# Nanobody changes against a Pelagibacterium luteolum response regulator receiver domain-containing protein

Target sequence: MIRVLYVEDESLLAISVEEVMESEGYRVQLAHDGDEGLELASSFNPQIIVTDYMMPRLDGLSMVRKLREAGVTVPVIVTTAVPEESLSPELQEQYDIYLGKPFTDAEIIDALRRFNVTV

Starting nanobody, numbered sequentially along the chain: QVQLQESGGGLVQAGGSLRLSCAASRSLSLFIAMNWYRQPPGMQRELVATITVNGNTNYADSVKGRFTISRDRARNTVYLQMNSLKPEDTGVYYCNALLWSRRRGDFEQYWGQGTQVTVSS

Modelled complex:
Amino acid sequence: MIRVLYVEDESLLAISVEEVMESEGYRVQLAHDGDEGLELASSFNPQIIVTDYMMPRLDGLSMVRKLREAGVTVPVIVTTAVPEESLSPELQEQYDIYLGKPFTDAEIIDALRRFNVTV
Amino acid sequence: QVQLQESGGGLVQAGGSLRLSCAASRSLSLFIAMNWYRQPPGMQRELVATITVNGNTNYADSVKGRFTISRDRARNTVYLQMNSLKPEDTGVYYCNALLWSRRRGDFEQYWGQGTQVTVSS
Repeated sequence: MIRVLYVEDESLLAISVEEVMESEGYRVQLAHDGDEGLELASSFNPQIIVTDYMMPRLDGLSMVRKLREAGVTVPVIVTTAVPEESLSPELQEQYDIYLGKPFTDAEIIDALRRFNVTV
Repeated sequence: QVQLQESGGGLVQAGGSLRLSCAASRSLSLFIAMNWYRQPPGMQRELVATITVNGNTNYADSVKGRFTISRDRARNTVYLQMNSLKPEDTGVYYCNALLWSRRRGDFEQYWGQGTQVTVSS
């Protein structure tokens, strides 16, 4: 199963989207903020990261930047209500796919399937 | 606490090979990345090779094609296989591991004591 680290601070949304991804055959680990995301990135060893952007303390794109600084190049989907055109070019370098909130079940699954990840 | 211990250094003639080992006191799964650095005589410490948690590797241009970083998760050990050694590869080689620190808001770095590699012409 492809391992997905899902970083989302809204618990009900996180559980709902986790269930959708698991139903499609992904192995999902939730993290509830960017710090937890960084802690779990090593032990869970994700093949894909799905992260919210605006989170307290450590936002999702700052989390990804820290991973990139350590040499980690795992594919990233950012999920956010912030319009993509208002993200700086530096922030846009931190993700591979932008998925605007609100998104459907089909949209998150289609985004995940765009990555050519080997199990 | 995390402890790293390097071994496998020594004196070798140019063109020779050495394998360095770095034993960690904790599971390698704790670290987002592990690195080899070297400090040539009279120079600053420089990054040589990286292996990330997901197995991606990266190398300094000066060692590409000659050095290989690898790991044995069961033995909590990271290796640096050094082939076709040159006198300019002489230096102290250090193992380094990165662990995220929520308190610091940055990676903590753990270092071994270093192992000397001397390549004679």

All structures and changes in binding described here are computed predictions, not measurements.

## Step 1: p.Arg102Asp

The p.Arg102Asp variant is predicted to bind far less tightly than the parent sequence, the best design so far. In the nanobody's CDR3, Arg102 forms salt bridges with target Asp33 and Glu39 and rests against Asp35. Aspartate probably repels this acidic patch, and no reliable binding pose emerges. Arginine stays.

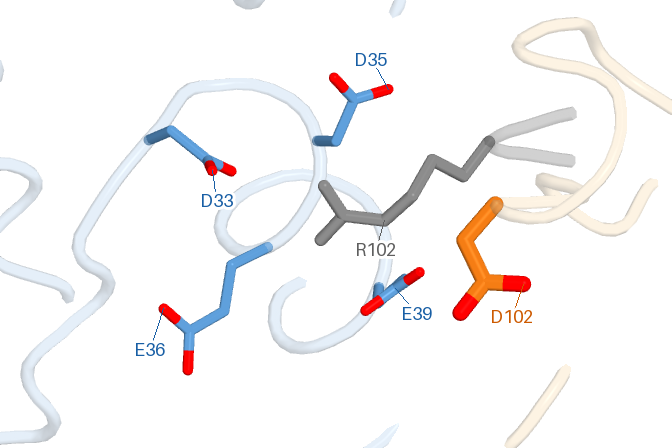
The p.Arg102Asp variant overlaid on the parent's pose near target Asp33, Asp35, Glu36 and Glu39, with the old side chain gray, the new one orange and target residues blue. In every panel, a dashed line is a polar contact in that particular model; some don't hold up in repeat predictions, and the text doesn't count them.

## Step 2: p.Ser29Gln and p.Leu30Val

The predicted outcome of p.Ser29Gln with p.Leu30Val is a loss of binding. Both CDR1 positions meet a target helix through their backbones. Gln29 keeps the hydrogen bond to target Ser43 but loses the one to Ser42, while Val30 still bonds to Ser42. Neither change can be blamed alone, and both are dropped.

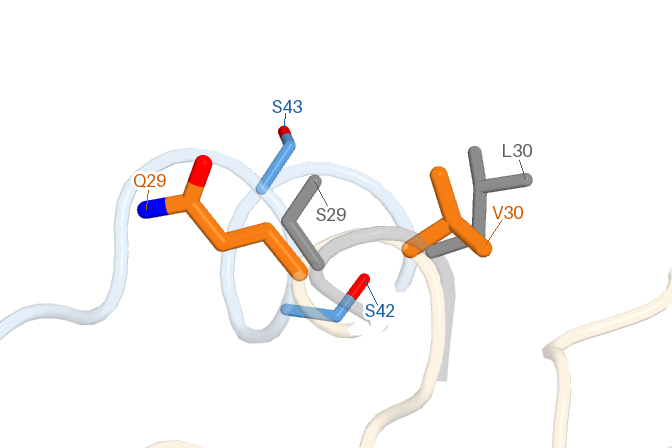
The p.Ser29Gln and p.Leu30Val changes beside target Ser42 and Ser43.

## Step 3: p.Leu30Ile

With p.Leu30Ile, the modelled complex is about as tight as the parent's. The backbone hydrogen bond to target Ser42 survives, as might be expected of a similar side chain. Nanobody Arg102 no longer sits near the like-charged target Arg57, with no evident benefit. Leucine stays.

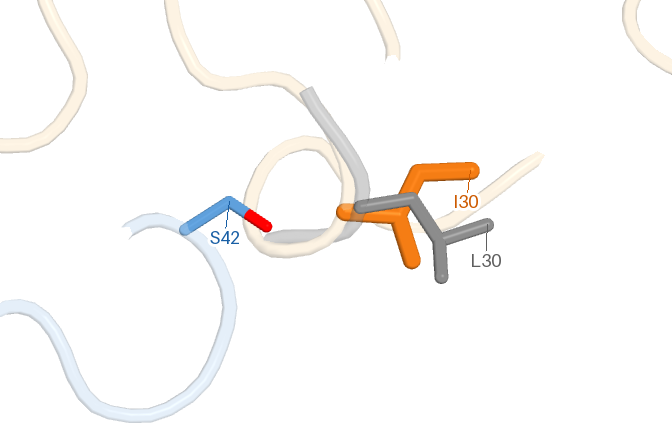
The p.Leu30Ile change beside target Ser42.

## Step 4: p.Trp100Met

Predicted engagement of the target falls sharply with p.Trp100Met. In CDR3, Trp100 lies against target Leu38, Leu58 and Lys66 and hydrogen-bonds to Asp35. Methionine offers neither the broad ring nor its NH donor, which may be why the variant finds no dependable pose. Tryptophan is retained.

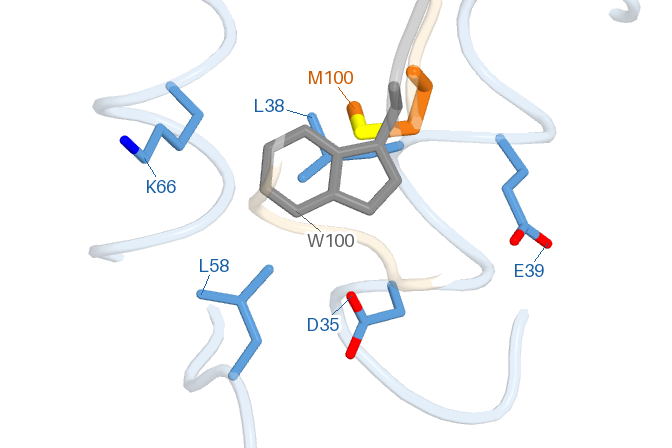
The p.Trp100Met variant overlaid on the parent's pose near target Asp35, Leu38, Glu39, Leu58 and Lys66.

## Step 5: p.Asn54Leu and p.Trp100Phe

For p.Asn54Leu with p.Trp100Phe, the computed verdict is strongly destabilizing for binding. The variant has no convincing pose. Asn54, in CDR2, only grazes target Asn45 and Val74 in the parent. Phenylalanine is smaller than tryptophan and cannot hydrogen-bond to target Asp35, so position 100 is the likelier cause, although the pairing leaves that unproven. Both are dropped.

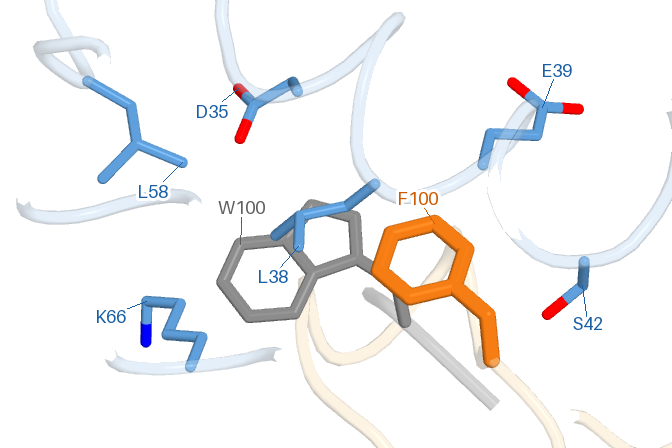
The p.Trp100Phe change among target Asp35, Leu38, Glu39, Ser42, Leu58 and Lys66.

## Step 6: p.Asn54Asp and p.Arg104Leu

The variant with p.Asn54Asp and p.Arg104Leu is expected to bind better. Where asparagine only brushed the surface, Asp54 settles against target Val72 and Val74 and hydrogen-bonds to the Thr73 backbone. Carboxylates suit exposed backbone NH groups in loops. CDR3 position 104 makes no lasting contact as either residue, but credit cannot be divided between the changes. Both enter the parent sequence.

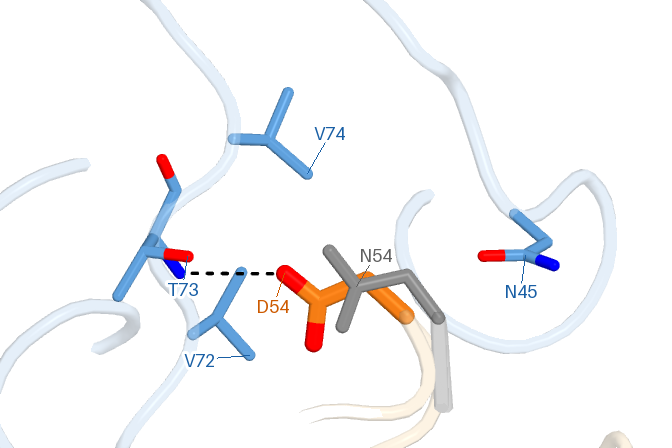
The p.Asn54Asp change near target Asn45, Val72, Thr73 and Val74.

## Step 7: p.Ser29Asn

The p.Ser29Asn variant should bind about as well as the parent sequence. Asn29 keeps the backbone hydrogen bond to target Ser43 and loses the one to Ser42. That bond therefore seems dispensable, and its loss alone is unlikely to explain step 2. Serine stays.

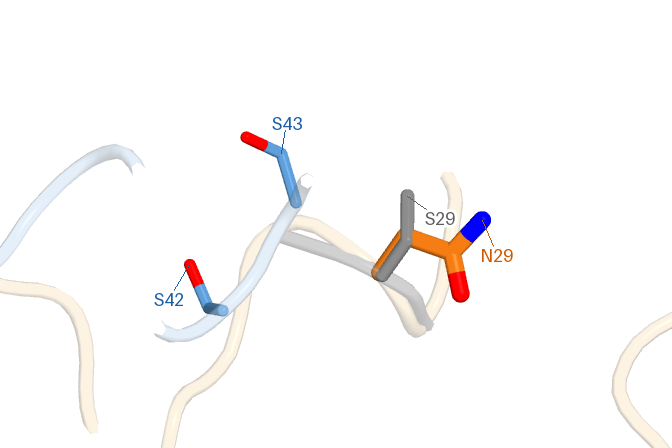
The p.Ser29Asn change beside target Ser42 and Ser43.

## Step 8: p.Leu30Gly and p.Asn56Tyr

The predicted outcome of p.Leu30Gly with p.Asn56Tyr is a large loss. Gly30 still bonds to target Ser42, but in CDR2, Tyr56 merely leans on target Thr73 where asparagine made a hydrogen bond. Nanobody Ser29 also loses its bond to Ser42, and Asp54 its contacts with Val72 and the Thr73 backbone. A looser CDR1, a crowded CDR2 or both could be responsible. Neither change is kept.

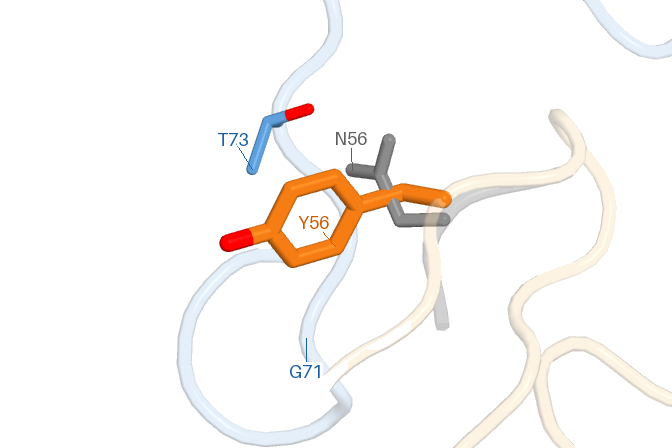
The p.Asn56Tyr change near target Gly71 and Thr73.

## Step 9: p.Asp106Tyr

The complex with p.Asp106Tyr is predicted to be far weaker than the parent's. Asp106, in CDR3, forms a salt bridge with Lys66 on a target helix. Tyrosine removes the negative charge, a plausible reason why no trustworthy pose is found. Aspartate is retained.

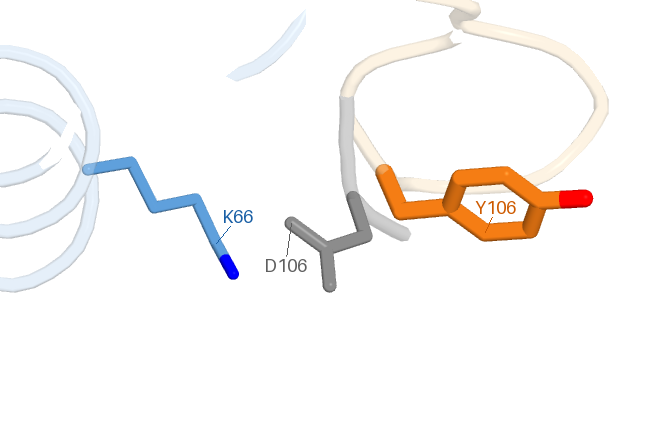
The p.Asp106Tyr change beside target Lys66.

## Step 10: p.Leu99Arg

Predicted engagement of the target strengthens with p.Leu99Arg. Neither side chain makes steady contact from this CDR3 position, and nanobody Leu30 even loses its backbone bond to target Ser42, so the contacts do not explain the gain. An effect on loop shape or long-range attraction to the acidic target is possible. Arg99 joins the parent sequence.

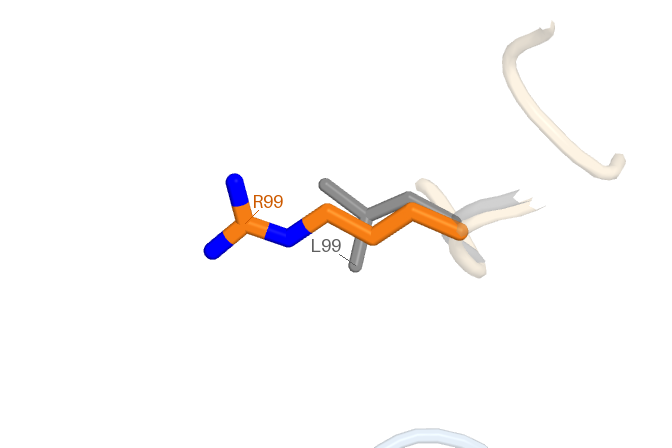
The p.Leu99Arg change, with no target residue close enough to be drawn.

## Step 11: p.Asn58Asp

For p.Asn58Asp, the computed verdict is neutral for binding. Asn58, in CDR2, just skims target Gly71, and aspartate makes no persistent contact. The position seems too peripheral for the added charge to matter. The parent sequence is unchanged.

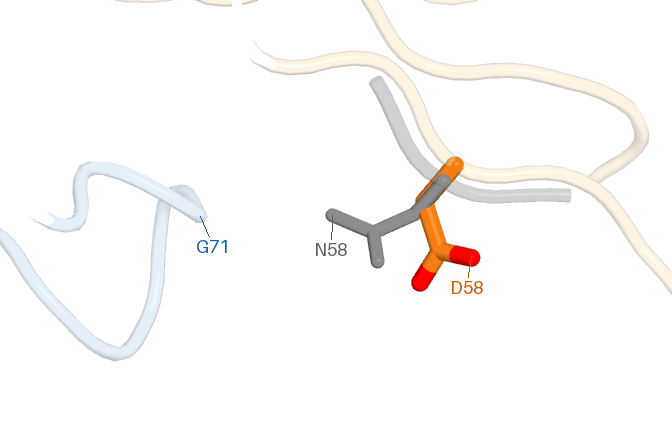
The p.Asn58Asp change near target Gly71.

## Step 12: p.Ile32Gly

The p.Ile32Gly variant is expected to bind much worse. From CDR1, Ile32 nestles into a largely nonpolar patch formed by target Ala41, Ser42, Leu67 and Val72. Glycine removes the whole side chain and frees the backbone, and either effect could explain the lack of a credible pose. Isoleucine stays.

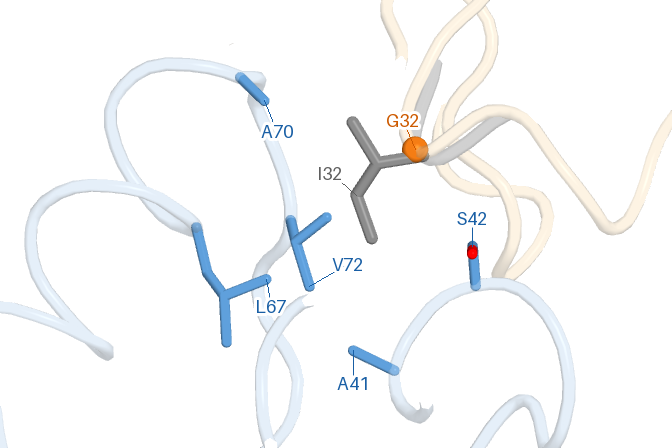
The p.Ile32Gly variant overlaid on the parent's pose near target Ala41, Ser42, Leu67, Ala70 and Val72.

## Step 13: p.Asp54Gly

The p.Asp54Gly variant should bind about as tightly as the parent sequence. Aspartate's contacts with target Val72, Thr73 and Val74 give way to a backbone hydrogen bond to Asn45. Nanobody Asn56 switches its hydrogen bond from the target's Gly71 backbone to Thr73, and Arg102 sits near target Arg57. CDR2 appears able to compensate, so Asp54 is not essential, though it is kept.

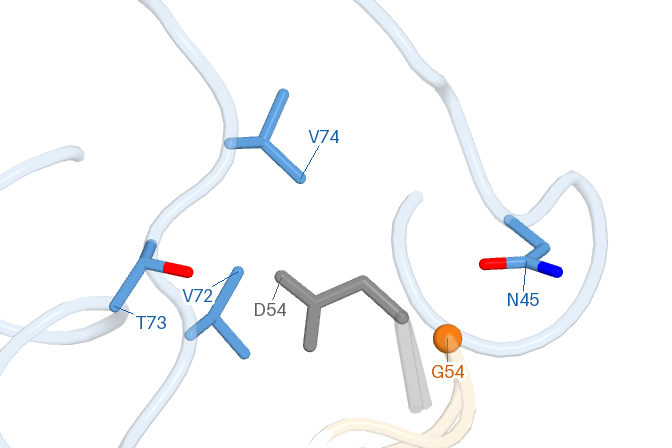
The p.Asp54Gly change near target Asn45, Val72, Thr73 and Val74.

## Step 14: p.Asp106Gly

The predicted outcome of p.Asp106Gly is a large loss of binding. The salt bridge to target Lys66 disappears, and new packing of nanobody Arg102 against target Glu36 and Glu39 does not make up for it. With bulky tyrosine and tiny glycine both faring badly, the missing charge is the likely common cause. Aspartate stays.

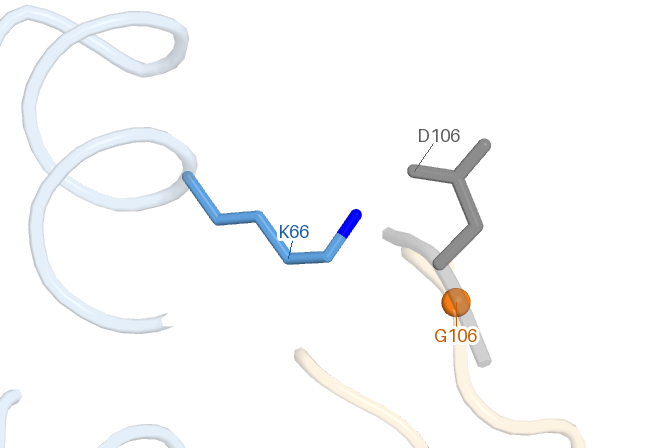
The p.Asp106Gly change beside target Lys66.

## Step 15: p.Thr52Ala

With p.Thr52Ala, the modelled complex is tighter than the parent's. In CDR2, Ala52 lies against target Gly71 and Val72, as threonine did. Nanobody Ile32 and Ala33 now reach target Ala70, and Asn56 packs against Thr73. The smaller side chain probably lets the surfaces close together. Ala52 is carried forward.

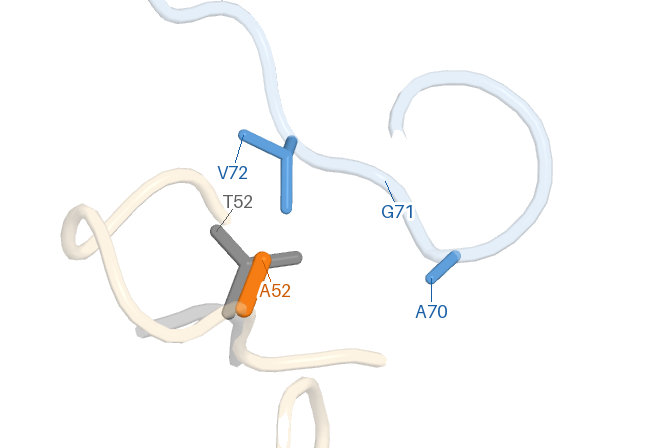
The p.Thr52Ala change near target Ala70, Gly71 and Val72.

## Step 16: p.Ile32Thr

Predicted engagement of the target is essentially unchanged by p.Ile32Thr. Threonine keeps the contact with target Ala70 but gives up Ala41, Ser42, Leu67 and Val72. The contacts do not explain this tolerance. Unlike glycine, threonine shares isoleucine's beta branch and may preserve the shape of CDR1, though the parent has also changed since step 12. Isoleucine remains.

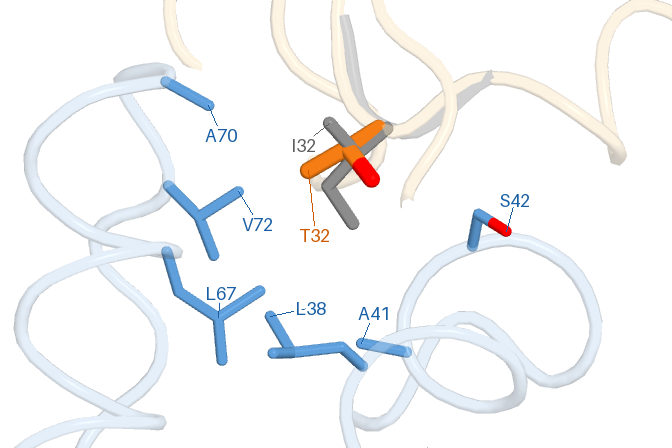
The p.Ile32Thr change among target Leu38, Ala41, Ser42, Leu67, Ala70 and Val72.

## Step 17: p.Ser29Asn

For p.Ser29Asn on the current parent sequence, the computed verdict is neutral. Here Asn29 keeps the backbone hydrogen bonds to target Ser42 and Ser43 and also rests against Ser43. The extra contact apparently adds little, and serine stays.

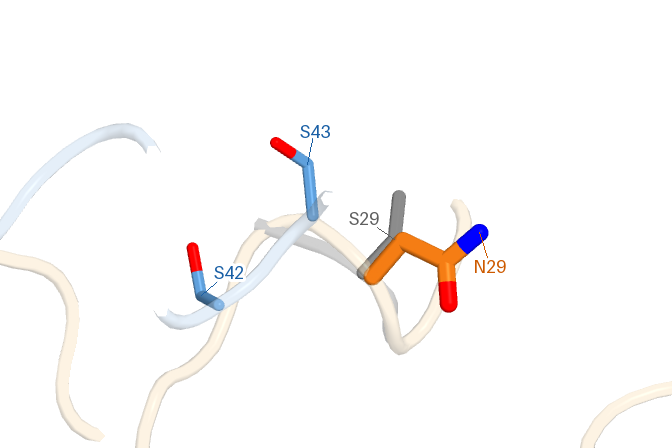
The p.Ser29Asn change next to target Ser42 and Ser43.

## The best design and what the target favors

The best design is the step 15 variant, carrying p.Thr52Ala, p.Asn54Asp, p.Leu99Arg and p.Arg104Leu. It is predicted to bind far better than the starting nanobody, with a confidently modelled interface.

Final sequence: QVQLQESGGGLVQAGGSLRLSCAASRSLSLFIAMNWYRQPPGMQRELVATIAVDGNTNYADSVKGRFTISRDRARNTVYLQMNSLKPEDTGVYYCNALRWSRRLGDFEQYWGQGTQVTVSS

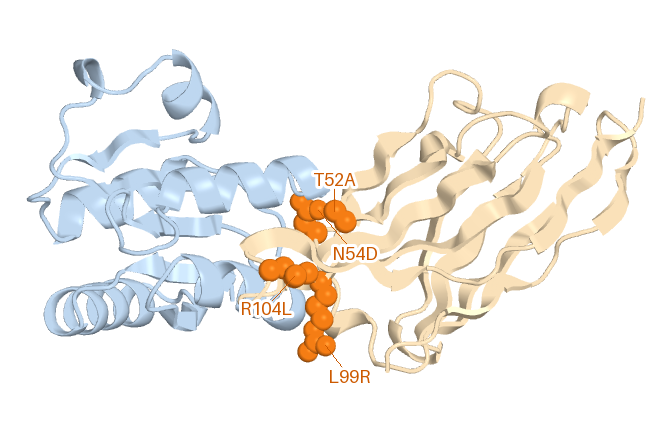
The whole final complex, with the target pale blue, the nanobody pale orange and side chains that differ from the start as orange spheres.

The predictions favor a CDR3 that matches the target's charges: arginine at 102 for target Asp33 and Glu39, and aspartate at 106 for Lys66. Tryptophan at 100 covers target Leu38 and Leu58 while bonding to Asp35. Nanobody Leu98 and Phe107 pack against target Ala70, and Val53 against Ser42 and Asn45, but these go untested. Arginine at 99 is favored despite making no steady contact.

In CDR1, the predictions favor isoleucine or threonine at 32, while 29 and 30 work mainly through the backbone and accept conservative changes. In CDR2, they favor a small residue at 52 against target Gly71 and Val72, with aspartate or glycine at 54. The changes to avoid are charge reversal at 102, loss of the acid at 106, a smaller replacement for Trp100, glycine at 32, and the pairings of Gln29 with Val30 and Gly30 with Tyr56.